Side-chain swaps in a minibinder against a Sinorhizobium acetyltransferase

The starting design was a 74-residue minibinder modelled against a histone acetyltransferase HPA2-related acetyltransferase from Sinorhizobium.

Target: MLDEGALPFGLVAHDGATYLGSALIIFCDLEERPQYAPWVAAVWVDADHRRRGIGRALVRRAAEATFDLGHDVAYLCALPEKRSFYEAFGWRRVEEDVGPHGLTVLTFSRGV

Starting design: QNIEIKKVEANLGASFLMKLGFSRKEAMSFILRYIAYLDLNGRSDYAERFEEAIEDEDEEFLEFAETFKRNMKQ

The predicted pose of the binder on its target:
Amino acid sequence: MLDEGALPFGLVAHDGATYLGSALIIFCDLEERPQYAPWVAAVWVDADHRRRGIGRALVRRAAEATFDLGHDVAYLCALPEKRSFYEAFGWRRVEEDVGPHGLTVLTFSRGV
Amino acid sequence: QNIEIKKVEANLGASFLMKLGFSRKEAMSFILRYIAYLDLNGRSDYAERFEEAIEDEDEEFLEFAETFKRNMKQ
């Protein structure tokens, strides 16, 4: 019924046979805000491979994948100390202090 | 370095990993990493058997899960 495309799915960053990191694209990552969808979630880069732009690449490709599915906006939520990482490449704050962990919701729009 | 990003299906059960103490998000991240490991090492047919490995409590799978969980804390 919903025109959501093929959710959930994941993205994996790798160099040959070496795993570097991953991200999820899911319908809901914050139960307090069911009106936001879809979400880029569980962004992870192994410690040995950090600070090489891999996380940024994963998040960018995740947003692009949501746009390819027909969405105009992608969402993510992050702890306050991670906000500036996402803002540095075009994510914008929507809400702060959401849920029991005080998360910030950020968005990235198609065509930005 | 040659960084590539590929799409992986995430329609996999996470309930067993959650019994081991993973949050749902951690379990989903592990599933992606394990399937990517299998696929990148020429074992993509084993990815179809991922649910069986979980249900059978495969020793190598459990060892991989324990190592992953330990590294997530760091």
């Amino acid at each position: 019924m919903l025109d959501e495309g093929a959710l959930p799915f994941g993205l994996v960053a790798h160099d040959g046979a070496t795993y570097l990191g991953s991200a999820l694209i899911i319908f809901c990552d914050l139960e307090e805000r069911p009106q936001y969808a879809p979400w880029v979630a569980a962004v992870w880069v192994d410690a040995d491979h950090r600070r090489r732009g891999i996380g940024r690449a994963l998040v960018r490709r995740a947003a692009e994948a949501t746009f390819d599915l027909g969405h105009d906006v992608a969402y993510l939520c992050a702890l306050p100390e991670k906000r500036s990482f996402y803002e540095a490449f075009g994510w914008r704050r929507v809400e702060e202090d959401v849920g029991p962990h005080g998360l910030t919701v950020l968005t990235f729009s198609r065509g930005v | 370095q040659n960084i590539e990003i590929k799409k992986v299906e995430a329609n996999l059960g996470a309930s067993f990993l959650m019994k081991l103490g993973f949050s749902r998000k951690e379990a989903m991240s592990f599933i992606l990493r394990y399937i990517a490991y299998l696929d990148l090492n020429g074992r993509s047919d084993y990815a179809e058997r991922f649910e069986e490995a979980i249900e059978d409590e495969d020793e190598e799978f459990l060892e991989f899960a324990e190592t992953f969980k330990r590294n997530m804390k760091q």

The binder's first strand paired backbone to backbone with target G10, V12 and H14, while its second helix lay across target V12, Y19 and L24. All structures and effects on binding came from computational prediction, not measurement. Each mutant was made from, and compared with, the best design so far. Residues are the binder's unless marked as the target's.

1. E4K+E9P. Strand residue E4 paired with and rested against target H14; loop residue E9 had no lasting contact. The predicted outcome was an improvement, and both swaps were kept. K4 retained the same contacts and P9 made none, but R24 gained a salt bridge to target D29 and a hydrogen bond to the target C28 backbone. Shedding negative charge near an acidic target, or stiffening the loop, may have helped.

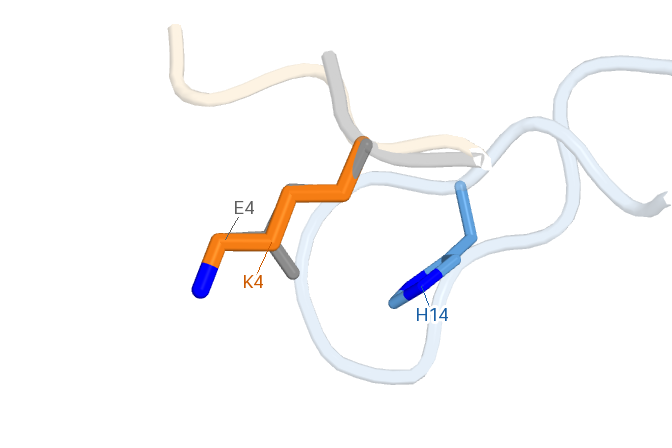
E4K beside target H14, with the old side chain gray, the new one orange and target residues blue. Only one of the repeated predictions is pictured each time, with dashes for its possible hydrogen bonds; a bond that most other predictions lack is treated as absent in the text.

2. Q1Y+R24N. Q1 hydrogen-bonded to target R52, and R24 engaged target C28 and D29. Were the binder to take on these swaps, the predicted result would be weaker binding. The mutant could not be placed reliably. Losing either polar link could account for this.

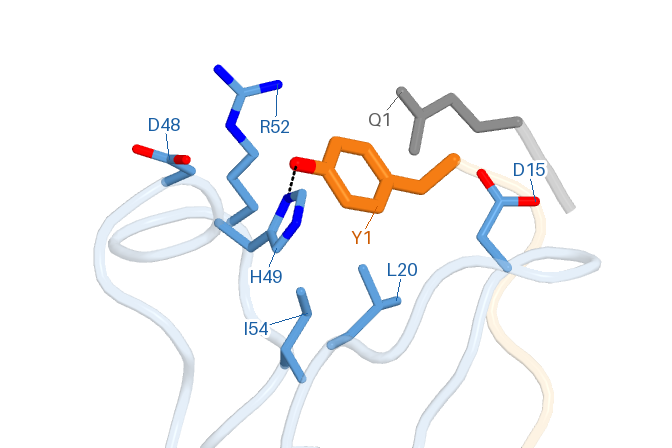
Q1Y with target D15, L20, R52 and I54.

3. K4M+L12K. K4 paired with target H14, and loop residue L12 grazed target P8. The prediction for this pair was an impairment. No dependable binding position emerged, so contacts offered no explanation.

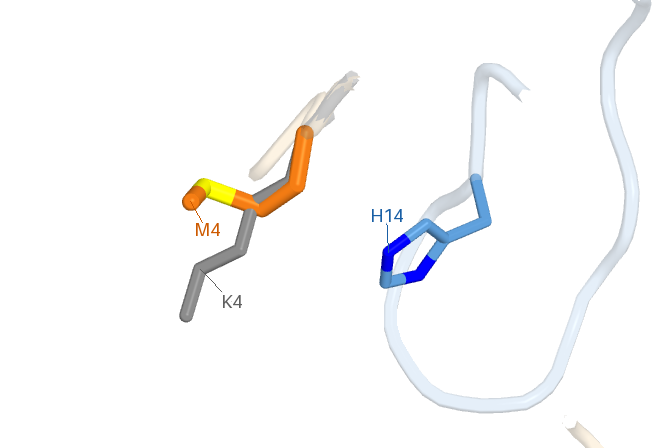
K4M beside target H14.

4. V8Y+A10V. V8 paired with target G10 and touched target V12; A10 lay against target F9. The predicted effect was much stronger binding, and both swaps were carried forward. Y8 kept the pairing and the contact with target V12, while V10 reached target P8, F9 and L24. N11 and M28 also met target P8, although R24 lost its links. Fuller coverage of this nonpolar patch probably drove the gain, but neither swap was tested alone.

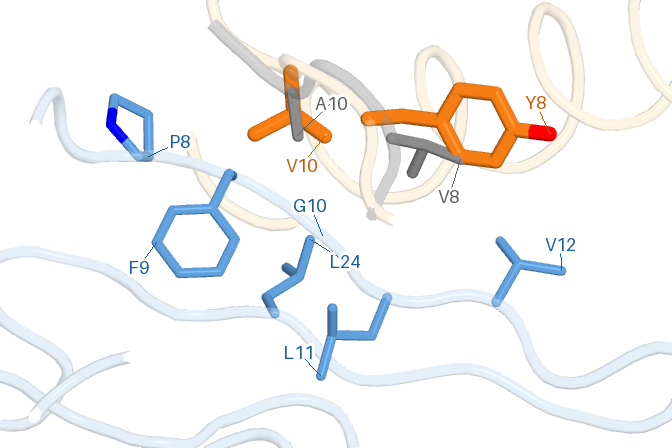
V8Y and A10V with target P8, F9, G10, V12 and L24.

5. N2H+K25I. N2 brushed target H14, D15 and G16, and K25 formed a salt bridge with target D29. The computed outcome was essentially no change, and the pair was not kept. H2 and I25 touched the target only lightly, suggesting that the salt bridge was dispensable.

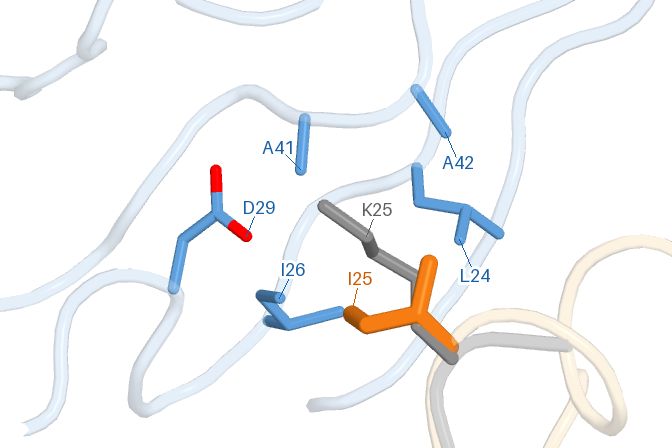
K25I with target L24, I26, D29 and A42.

6. V10K+L40G. V10 covered target P8, F9 and L24, while L40 rested on target H14 and A17. Adopting these swaps would be expected to weaken binding greatly. The mutant had no reliable placement. A charge on the nonpolar patch and a helix-destabilizing glycine in place of a packing side chain were both plausible causes.

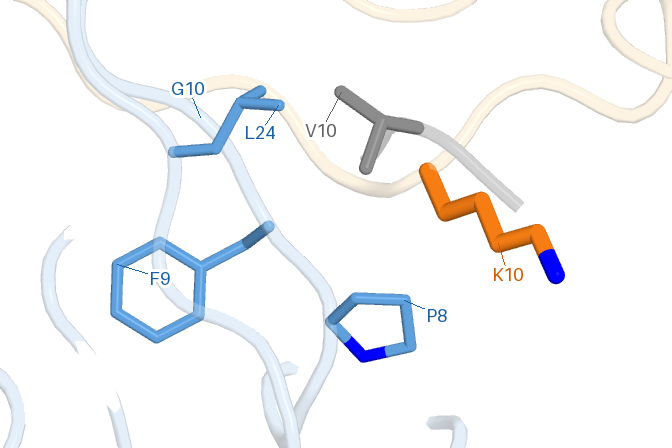
V10K with target P8, F9, G10 and L24.

7. K6M+N11D. K6 paired with the backbone of target V12, and N11 touched target P8. The prediction was a severe impairment. The strand slipped by two residues: M6 paired with target G10, and N2 replaced K4 opposite target H14. I3 left target L20 and I54, and D11 had no stable contact. Methionine may have favored the nonpolar site over target V12, displacing Y8.

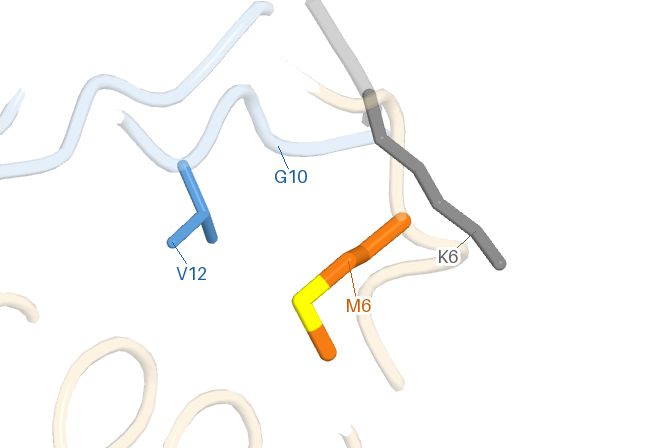
K6M with target G10 and V12, the earlier binder superimposed on the mutant's pose.

8. Y8S+N11F. Y8 paired with target G10 and lay over target V12; N11 contacted target P8. The modelled effect was far weaker binding. S8 kept the backbone bond but lost target V12, and F11 left target P8, only skimming target M1. Backbone pairing apparently could not make up for the lost side-chain packing.

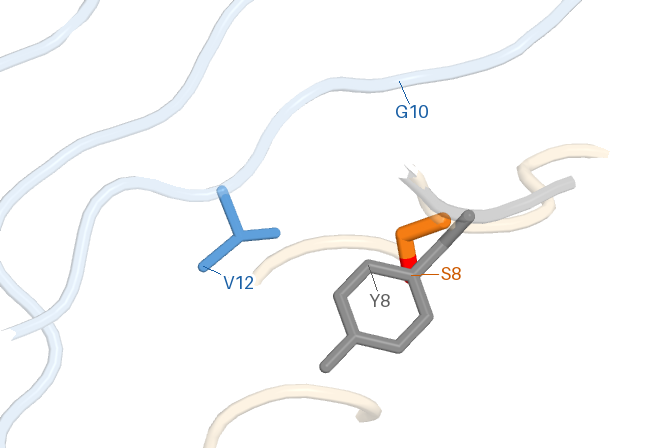
Y8S with target G10 and V12.

9. K4H+L32V. K4 paired with target H14, and helix residue L32 sat on target G10 and V12. The predicted outcome was little change, so neither swap was retained. H4 kept the pairing. V32 touched target G10 and L24, while V10 lost target L24. A smaller nonpolar side chain thus seemed acceptable at position 32.

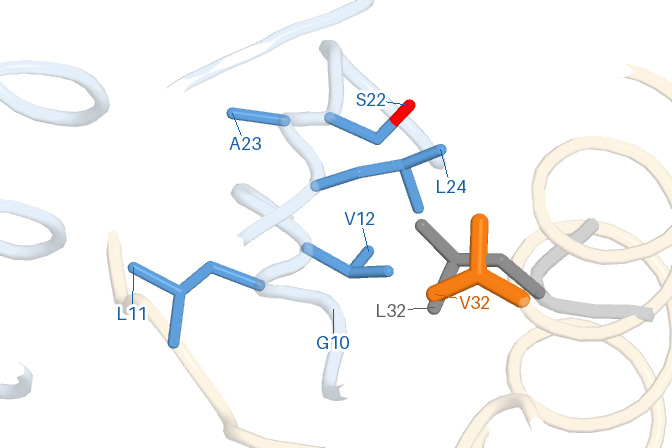
L32V with target G10, V12, S22 and L24.

10. I5L+K6G. I5 nestled among target L11, A13, A57, L58 and R61, and K6 paired with target V12. With these swaps, binding would be expected to stay about the same, and they were set aside. L5 retained target A13, L58 and R61. G6 preserved the pairing, suggesting that position 6 contributed mainly through its backbone.

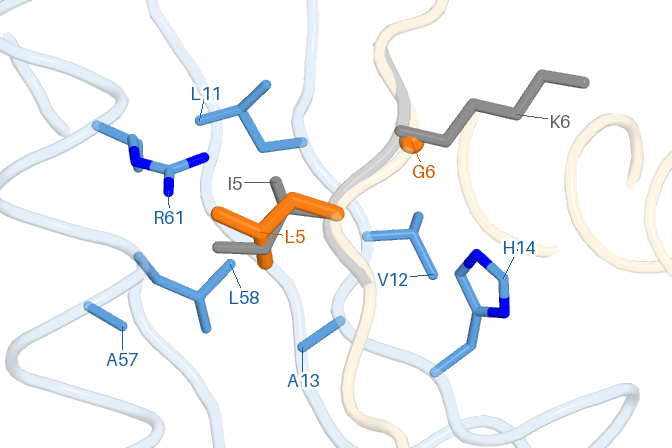
I5L and K6G with target L11, V12, A13, A57, L58 and R61.

11. R43A+A53L. Neither R43, in a loop, nor A53, in the third helix, had a lasting target contact. The prediction was an improvement, and the mutant became the best design so far. The new residues also stayed off the target, so contacts did not explain the gain; an effect on the binder's own fold was possible.

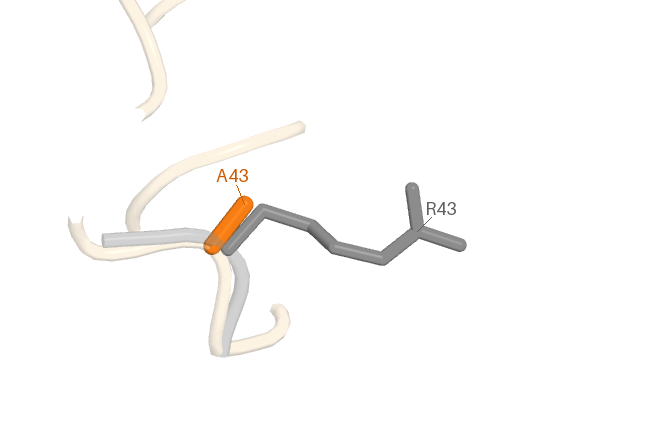
R43A, with no target residue close enough to be drawn.

12. I5V+N11E. I5 lay between the target strand and the target helix carrying A57, L58 and R61; N11 touched target P8. The predicted effect was neither stronger nor weaker binding, and the pair was dropped. V5 kept target L11, A13 and R61, and E11 still met target P8. This tolerance hinted that negative charge at position 11 was not itself the problem in mutant 7.

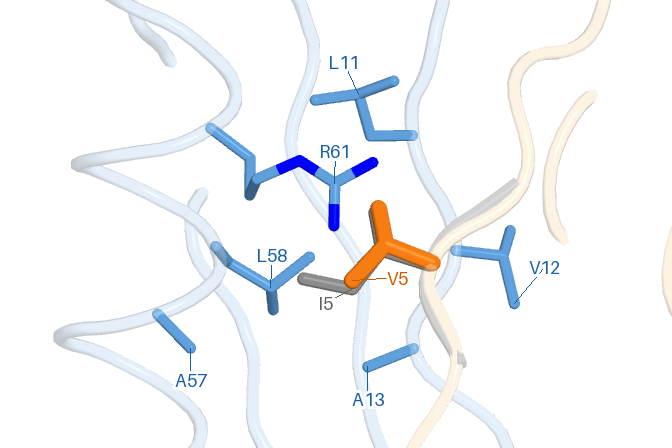
I5V with target L11, A13, A57, L58 and R61.

13. K6F+R33Q. K6 paired with target V12, and R33 leaned on target Y19. The computed outcome was a large loss. Q33 still touched target Y19, but the strand slipped as in mutant 7, with F6 pairing with target G10 and covering target V12. The recurrence implicated large hydrophobic residues at position 6, since lysine and glycine both preserved the alignment.

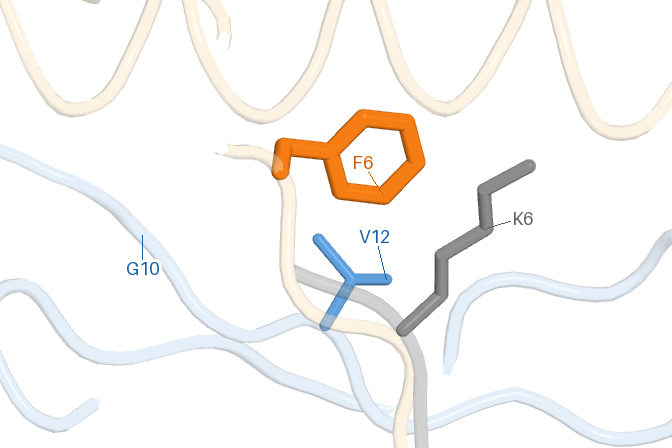
K6F with target G10 and V12, the earlier binder superimposed on the mutant's pose.

14. L32K+Y46V. L32 contacted target G10, V12 and S22, whereas Y46 in the third helix made no persistent contact. Were the binder to take on this pair, the predicted result would be far weaker binding. K32 left target G10 and V12, hydrogen-bonding instead to target S22 and the target A42 backbone. Those bonds probably did not repay burying a charge, although V46 might also have disturbed the fold.

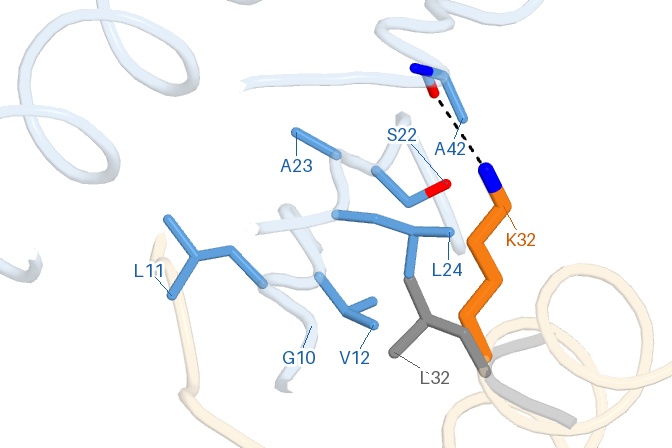
L32K with target G10, V12, S22, L24 and A42.

15. K7E+A47V. K7 lay along target F9 and L11, and A47 had no regular target contact. The prediction was no appreciable change, and neither swap was kept. E7 touched the same residues and V47 remained off the interface. Position 7 probably packed through its carbon chain, whatever its charge.

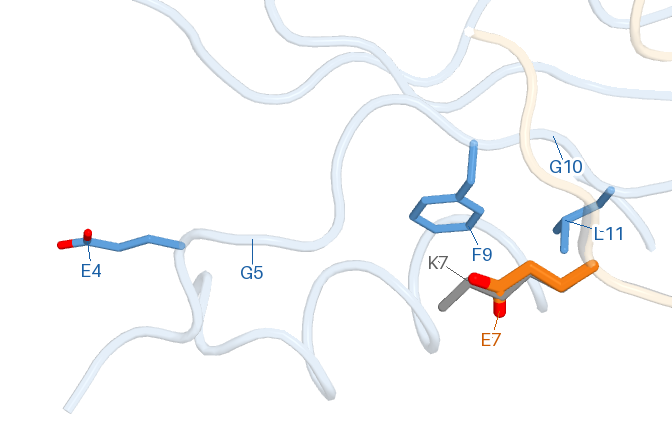
K7E with target E4, F9 and L11.

16. K4R+I5L. K4 paired with target H14, and I5 touched target L11, A13, A57, L58 and R61. The expected effect was similar binding, and the best design so far stood. R4 behaved like lysine, while L5 again lost target L11 and A57. The site seemed to accept several branched aliphatic shapes.

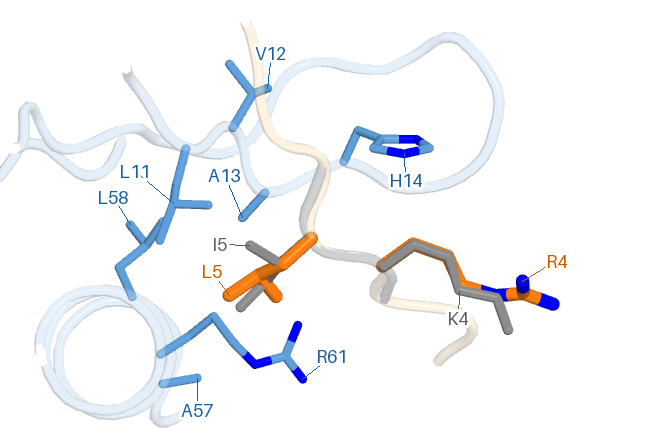
K4R and I5L with target L11, A13, H14, A57, L58 and R61.

17. K4N+N11Y. K4 paired with target H14, and N11 rested on target P8. The predicted outcome was a loss. N4 kept its contacts, but Y11 only grazed target P8. As with F11, an aromatic ring may have fitted this loop poorly, though a cost from N4 could not be excluded.

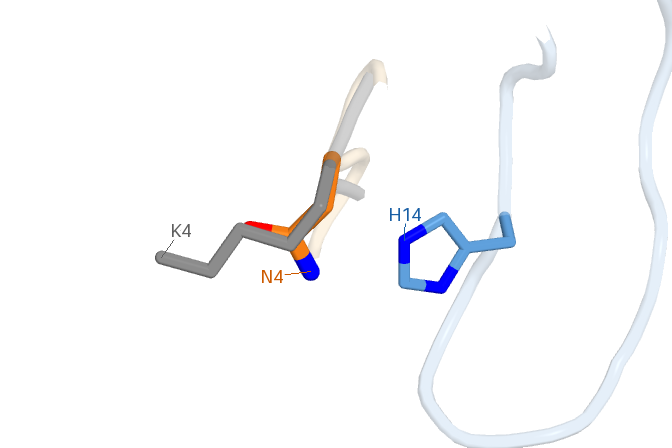
K4N beside target H14.

The best design overall was mutant 11, carrying E4K+V8Y+E9P+A10V+R43A+A53L. Its modelled interface was confident, and its predicted binding was far better than that of the starting design.

Final design: QNIKIKKYPVNLGASFLMKLGFSRKEAMSFILRYIAYLDLNGASDYAERFEELIEDEDEEFLEFAETFKRNMKQ

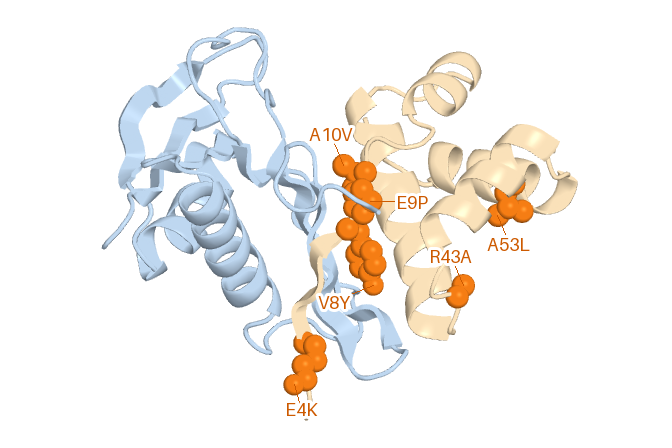
The final complex, with the target pale blue, the binder pale orange and side chains differing from the start as orange spheres.

The predictions favored a binder strand whose positions 4, 6 and 8 paired with target H14, V12 and G10, flanked by nonpolar packing. They favored tyrosine at 8 together with valine at 10, covering target V12, P8, F9 and L24. Position 5 accepted isoleucine, leucine or valine against target A13 and R61, with I3 nearby on target L20 and I54. Position 4 accepted lysine, arginine or histidine, and position 7 either charge. On the helix, the preferred designs had leucine or valine at 32 and retained M28, A36 and L40, whereas the K25 salt bridge appeared optional.

The clearest feature to avoid was a large hydrophobic residue at 6, which twice accompanied a slipped strand. Lysine at 10 or 32, serine at 8, aromatics at 11 and glycine at 40 also appeared in disfavored mutants, as did Q1Y+R24N and K4M+L12K. Because every swap came with a partner, these individual preferences remained inferences.